Mutating a nanobody against a desulfoferrodoxin domain protein

The target is the desulfoferrodoxin ferrous iron-binding domain-containing protein from Candidatus Portnoybacteria.

Target sequence: MLISFPENPEKLTAFEKMHIPAVWLLGSQIKVTVGEKPHLMMPNHFIEWIELYDGEECLARVELRPQQKAEFIVDIGGRVGYFKARALCSQHGLWQSGWR

Starting nanobody, numbered sequentially along the chain: QVQLVESGGGLVQAGGSLRLSCAVSGRLSSTFVVGWFRQAPGKEREFVATIKWSSGITLYADSVKGRFTISRDTAKNMVFLQMNSLKIEDTALYYCAVDSLSGGALYSSARYYDYWGQGTQVTVSS

Here is the predicted structure of the unmutated complex.
Amino acid sequence: MLISFPENPEKLTAFEKMHIPAVWLLGSQIKVTVGEKPHLMMPNHFIEWIELYDGEECLARVELRPQQKAEFIVDIGGRVGYFKARALCSQHGLWQSGWR
Amino acid sequence: QVQLVESGGGLVQAGGSLRLSCAVSGRLSSTFVVGWFRQAPGKEREFVATIKWSSGITLYADSVKGRFTISRDTAKNMVFLQMNSLKIEDTALYYCAVDSLSGGALYSSARYYDYWGQGTQVTVSS
């Protein structure tokens, strides 16, 4: 499955803002949302799962159902790393964030 | 291989607290993950919380965030679920589960957990 990337990382389209995961570093927590604009979570069009990575290590995988919010928080304590997230849309495929 | 024994369930009034324990024994890699799941009558099994044994990082279901705390005691091979501010809707059979085979990611889906306890009942009354 091909990963979708923004055409211009400095100026995301509305479509990209709804699909590219946003990774928020909040002290001892990491919050992941899909996307910076909330994606629809309907039976025929929803985010199926979100993964959080530290480098190449998968820290968490949250599998979602329609009508759940496409977000989660991991409590990481004092962990320091390079984080990214991936998300699968049922209609529009796999999307990946930049590194945080 | 892996054995899980839950304890600490019971009857408690709404607003009260209860602490569940899970004794984990058997042959486990250093990267295993322990989770709590629950099943209310007539509902599907639902994710509650999970903790990575080695690092102690955690993931919670939205419905319990801020009220429940998962923790582990590595010396005693125990995992705990502290449940505060209990609501009637928290009534369920609570399961401890282990993912013994993965690289230690925190999974919200029950399908990744290969060992399961028999469960401990939590009943919250008004």

Every structure and outcome described here comes from computational prediction, and none is measured.

1. What does A105K/Y112D, a pair of mutations in the binder's CDR3 loop, do to the starting design? The mutant underperforms it in silico by a wide margin. Binder Ala105 originally rests against target Cys58, and binder Tyr112 hydrogen-bonds to target Arg61 and Glu63, but the mutant cannot be placed reliably on the target. Lysine may be too long, or aspartate may repel Glu63; the pair cannot separate these possibilities.

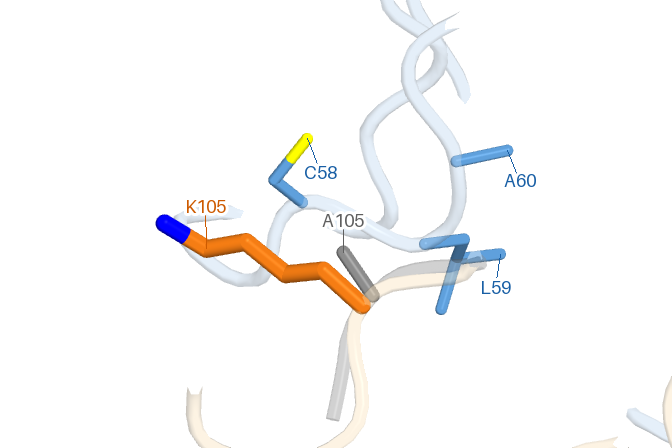
A105K beside target Cys58, Leu59 and Ala60, with the old side chain gray, the new one orange and target residues blue. Each close-up shows one of several predicted models, with close polar atoms joined by dashes; the text follows the consensus of the predictions, so the two can differ.

2. How does I57Q/S108Y fare? It also underperforms heavily in silico, with no convincing binding arrangement. In the starting binder, Ile57 of CDR2 touches target Leu59 and Ile76, while Ser108 of CDR3 lies against target Val62 and hydrogen-bonds to the backbone at Arg61 and Glu63. Polar glutamine may suit the greasy patch poorly, or tyrosine may crowd the target strand.

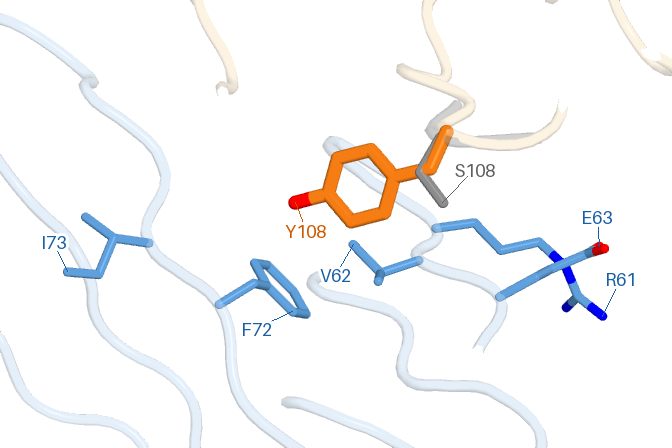
S108Y shown with target Arg61, Val62, Glu63 and Phe72.

3. What follows from T58P in CDR2? The mutant falls far behind the starting design in silico, and its placement becomes uncertain. Binder Thr58 hydrogen-bonds to target Asp75, including backbone to backbone. Proline has no amide hydrogen and restricts the chain's shape, so it probably disrupts this pairing.

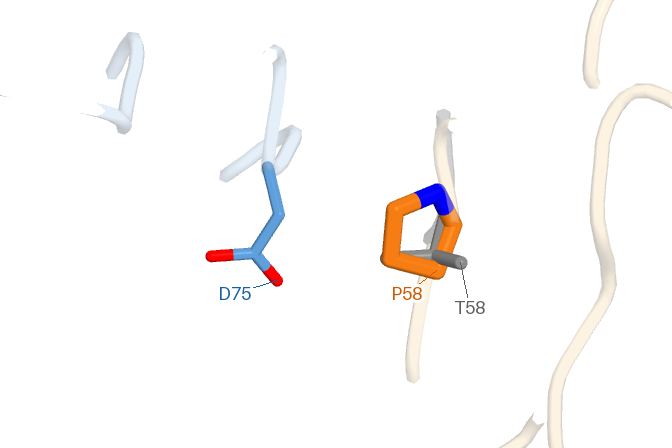
T58P next to target Asp75.

4. And what of L59Y, one position along? It underperforms severely in silico, so the starting design remains the current lead. Binder Leu59 nestles against target Val62 and Phe72, whereas the tyrosine version yields no dependable complex. A rigid ring with a polar tip plausibly fits this hydrophobic spot badly.

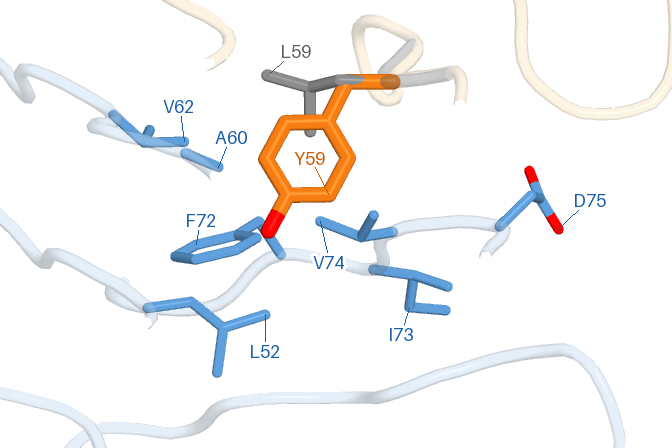
L59Y among target Ala60, Val62, Phe72 and Val74.

5. Does the conservative CDR2 pair K52R/T58S change anything? It outperforms the starting design in silico and becomes the current lead. Binder Arg52 keeps lysine's salt bridge to target Glu57, although it sits near the positive target Arg79. Binder Ser58 retains only the backbone hydrogen bond to target Asp75, and binder Tyr112 loses its bond to target Arg61. These contacts do not explain the gain, and neither mutation can be credited alone.

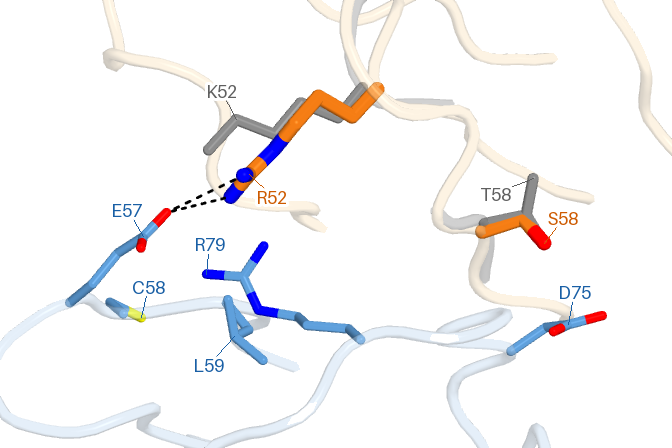
K52R/T58S with target Glu57, Asp75 and Arg79.

6. Where does S108N in CDR3 leave the design? This mutant outperforms the current lead in silico and is carried forward. Like serine, binder Asn108 touches target Val62 and hydrogen-bonds to the backbone of target Glu63, but the backbone pairing with target Arg61 is gone. The amide may fit the strand edge better, though no new contact accounts for the improvement.

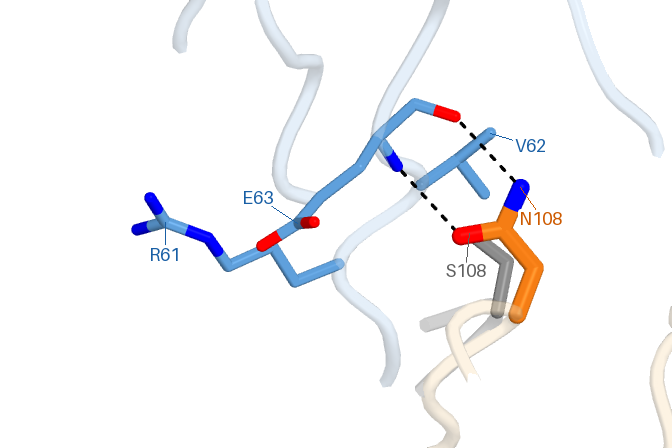
S108N alongside target Arg61, Val62 and Glu63.

7. What happens with I57Y/N108R? In silico it greatly underperforms the current lead. No trustworthy arrangement replaces the contacts of binder Ile57 with target Leu59 and Ile76, or of binder Asn108 with target Val62 and Glu63. A long, positive arginine near target Arg61 is a reasonable suspect, but the tyrosine could contribute too.

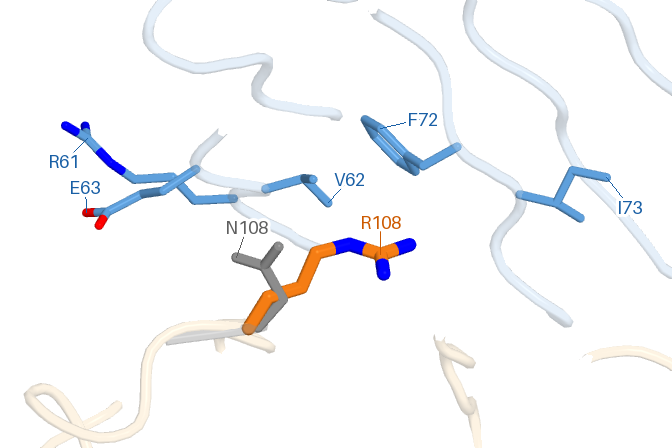
N108R with target Arg61, Val62, Glu63 and Phe72.

8. Suppose L59V/A105Y shrinks one side chain and enlarges another: what then? The result underperforms sharply in silico and has no well-defined position on the target. Valine may fall short of target Val62 and Phe72, which binder Leu59 reaches. Tyrosine may also be too bulky where binder Ala105 meets target Cys58.

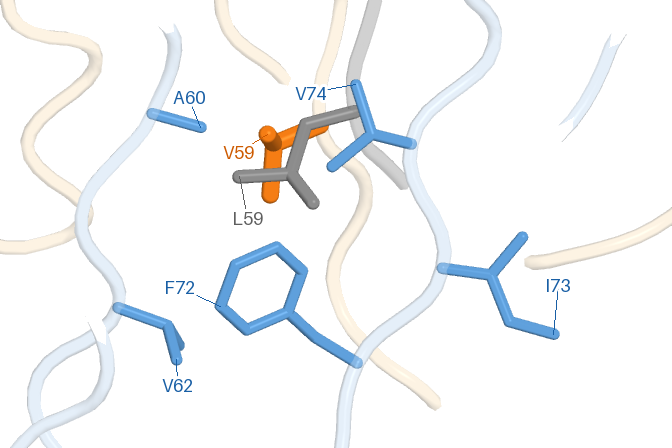
L59V facing target Val62, Phe72 and Val74.

9. How does the design respond to L106S in CDR3? It underperforms by a large margin in silico. Binder Leu106 pairs its backbone with target Leu59 and Arg61 and leans on target Ala60, while the mutant gives no reliable complex. Serine could in principle make the same backbone bonds, which suggests that the hydrophobic side chain helps hold this segment in place.

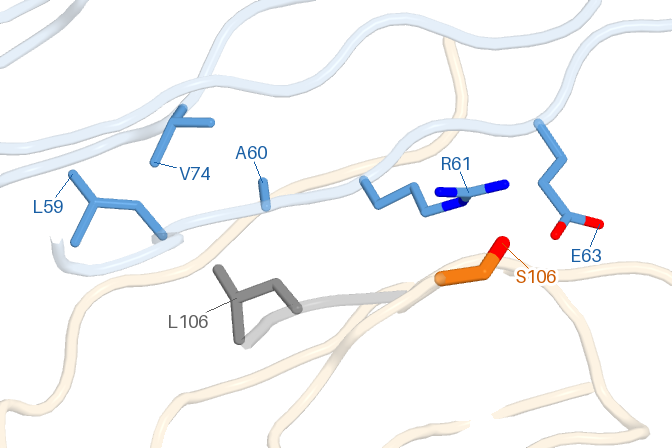
L106S near target Leu59, Ala60 and Arg61.

10. What is the effect of I57F/Y107K? The mutant roughly ties the current lead in silico and is not kept. Binder Phe57 still touches target Ile76 but trades target Leu59 for Arg79, and binder Lys107 lies against target Arg61 as tyrosine does. Hydrogen bonds return from binder Ser58 to target Asp75 and from binder Tyr112 to target Arg61. Both positions seem adaptable, unless opposing effects cancel.

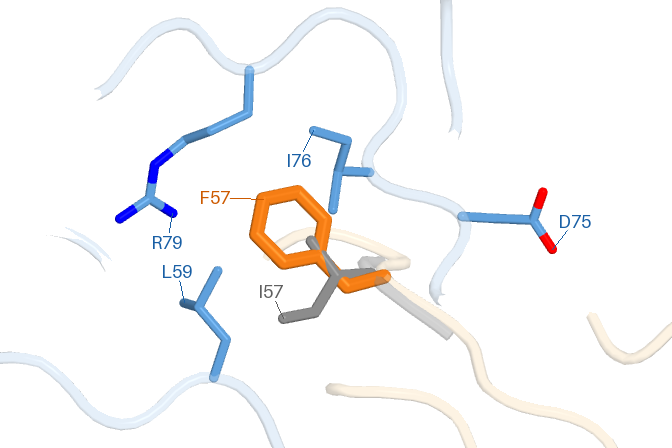
I57F beside target Leu59, Ile76 and Arg79.

11. Does S55G/R111L shift the balance? It performs about level with the current lead in silico, and the lead stays. Binder Ser55 in CDR2 only grazes target Arg79, and binder Arg111 in CDR3 forms a salt bridge with target Glu63 while sitting near target Arg61. Neither replacement makes a lasting contact, though binder Ser58 regains a hydrogen bond to target Asp75. Losing an attraction and a repulsion together may come out even.

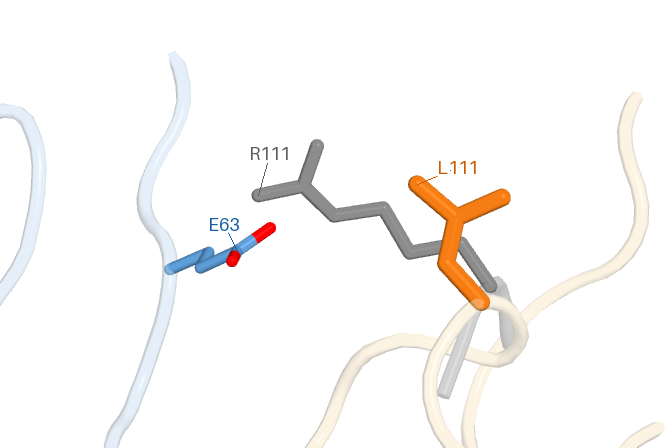
R111L and target Glu63.

12. What does an aromatic ring do in L106F? The mutant strongly underperforms in silico. The contact of binder Leu106 with target Ala60 and its backbone bonds on either side give way to an uncertain placement. Since serine also fares badly, leucine's size and shape appear to matter along with its hydrophobicity.

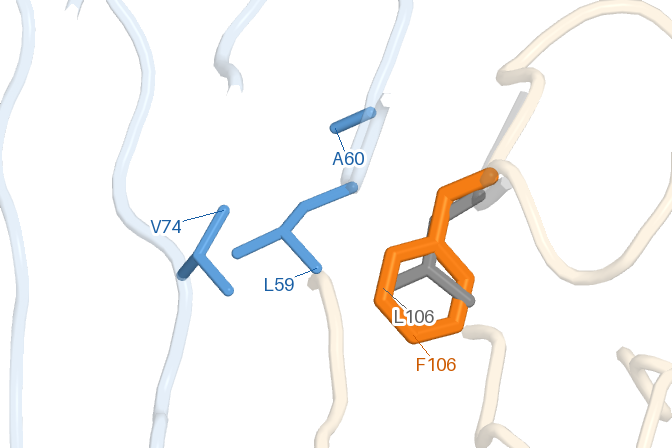
L106F with target Leu59, Ala60 and Val74.

13. How does R52L/L59R, which moves a positive charge within CDR2, compare? It underperforms the current lead drastically in silico, leaving no credible complex. In the lead, binder Arg52 forms a salt bridge with target Glu57 and a hydrogen bond to the backbone of target Cys58, and a leucine side chain can do neither. Binder Arg59, meanwhile, would bring charge against hydrophobic target Val62 and Phe72. Either change could be responsible.

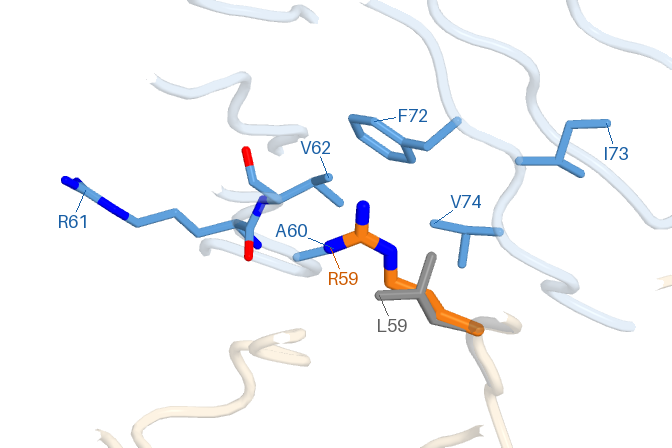
L59R among target Arg61, Val62 and Phe72.

14. What about L59H on its own? This mutant lands far below the current lead in silico and cannot be positioned with any certainty. Histidine is flatter and more polar than binder Leu59, so it probably makes a poor partner for target Val62 and Phe72.

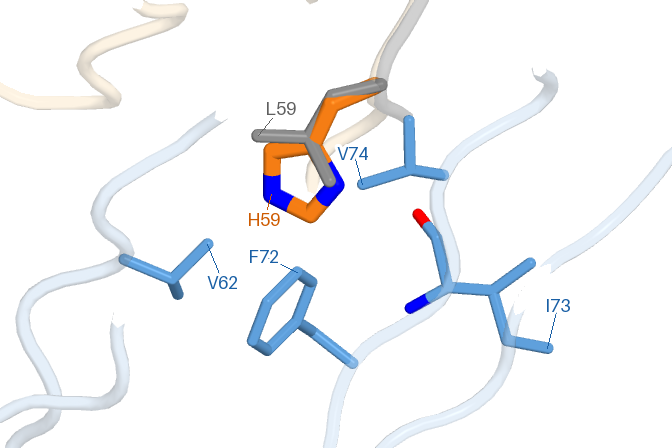
L59H opposite target Val62 and Phe72.

15. What comes of D99N/A105V in CDR3? The pair outperforms the current lead in silico and takes its place. Binder Val105 keeps alanine's contact with target Cys58 and also reaches target Ala60, while binder residue 99 has no persistent target contact in either form. The added packing is a plausible cause, but removing the charge of Asp99 may help indirectly.

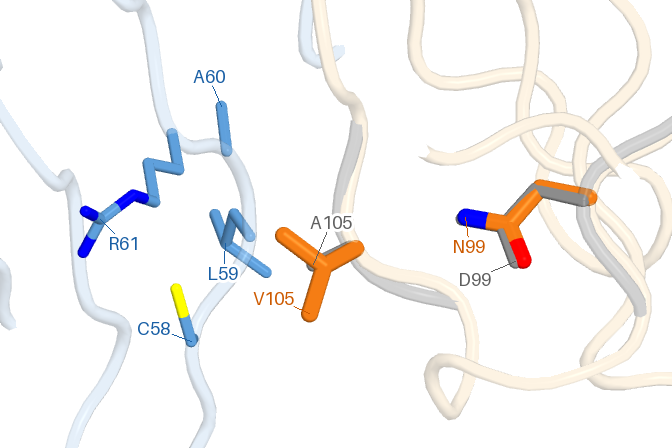
D99N/A105V with target Cys58, Leu59, Ala60 and Arg61.

16. Does Y107M make a difference? It underperforms the current lead in silico and is dropped. Binder Met107 touches target Arg61 just as Tyr107 does, and binder Arg111 is no longer close to that like charge, so the contacts do not explain the loss. Tyrosine may cover the arginine better, although lysine is tolerated here when paired with I57F.

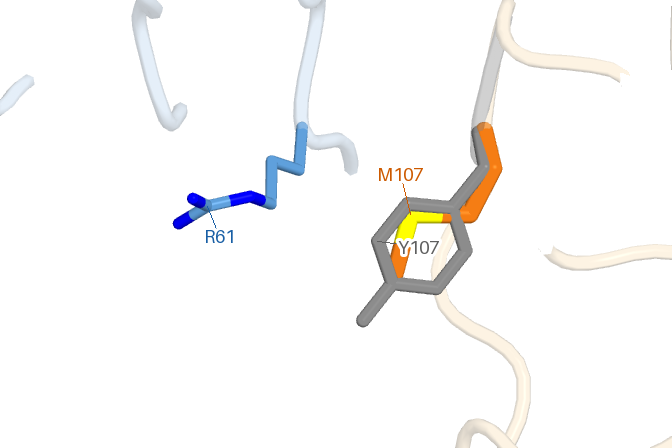
Y107M against target Arg61.

17. How does L106F behave now that its neighbour is Val105? Once more it underperforms heavily in silico. No dependable arrangement preserves the hold of binder Leu106 on target Leu59, Ala60 and Arg61. The same result in two backgrounds strengthens the inference that the ring fits poorly.

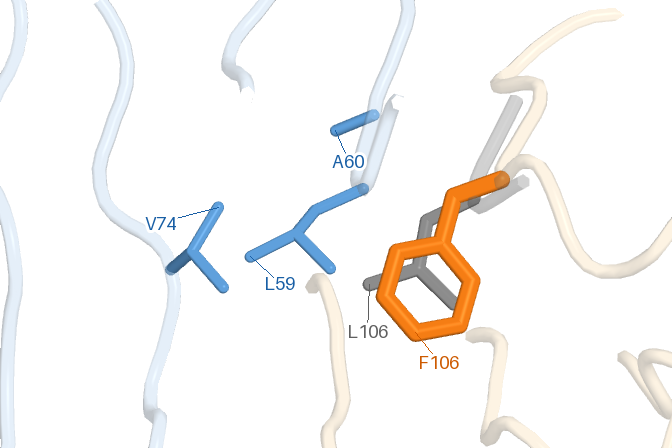
L106F beside target Leu59, Ala60 and Val74.

18. What happens when V105I/N108R lengthens two CDR3 side chains? The mutant greatly underperforms in silico, and its binding geometry is unresolved. In the current lead, Val105 meets target Cys58 and Ala60, and Asn108 meets target Val62 and Glu63. Both mutants carrying Arg108 do badly, which casts suspicion on it, but it is never tested alone.

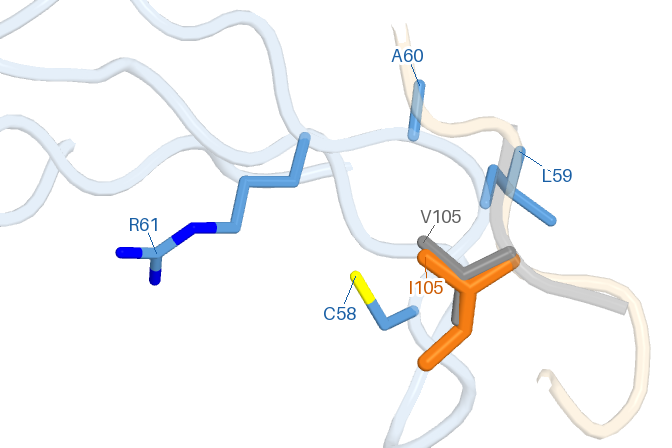
V105I near target Cys58, Leu59 and Ala60.

19. Where does L59M stand? It runs about even with the current lead in silico and is not adopted. Binder Met59 rests on target Val62 and Phe72, as leucine does. Methionine is nonpolar, flexible and similar in volume, which may be why it is tolerated where tyrosine and histidine are not.

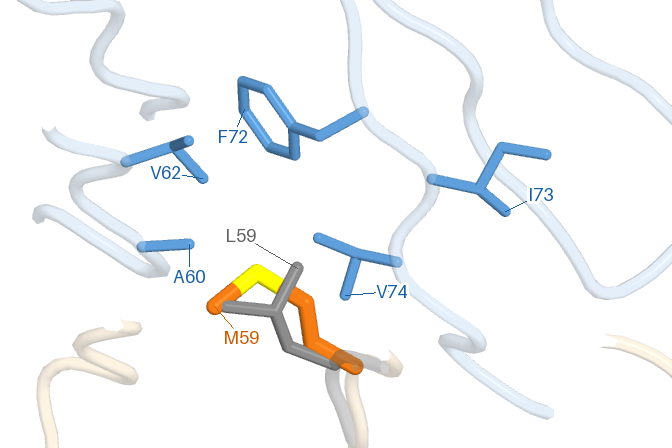
L59M with target Val62, Phe72 and Val74.

The best design overall is mutant 15, which carries K52R/T58S/D99N/A105V/S108N and far outperforms the starting nanobody in silico, with a confidently predicted interface.

Its sequence: QVQLVESGGGLVQAGGSLRLSCAVSGRLSSTFVVGWFRQAPGKEREFVATIRWSSGISLYADSVKGRFTISRDTAKNMVFLQMNSLKIEDTALYYCAVNSLSGGVLYNSARYYDYWGQGTQVTVSS

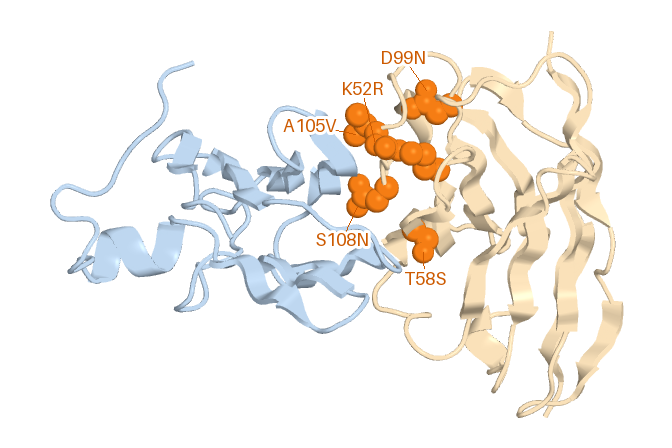
The whole final complex, with the target pale blue, the binder pale orange and side chains that differ from the start as orange spheres.

The predictions favor a binder that pairs its backbone with the target's strands, through binder Leu106 to target Leu59 and Arg61, and binder Ser58 to target Asp75. Beside these bonds they favor closely fitted nonpolar side chains: leucine at binder position 106 against target Ala60, and leucine or methionine at binder position 59 against target Val62 and Phe72. Binder Val105 extends the packing across target Cys58 and Ala60, though its benefit is seen only together with D99N.

Around this core, the models prefer asparagine at binder position 108, bonding to the backbone of target Glu63. Every lead also keeps a positive residue at binder position 52 facing target Glu57, with binder Tyr107 on target Arg61 and binder Tyr112 bonded to target Glu63. Binder positions 55, 57 and 111 accept some change within paired mutations.

The predictions argue against proline at binder position 58, tyrosine or histidine at 59, serine or phenylalanine at 106 and, less strongly, methionine at 107. Side chains larger than valine at 105, tyrosine or arginine at 108, and valine or arginine at 59 also look unfavorable, although that evidence comes entirely from double mutants.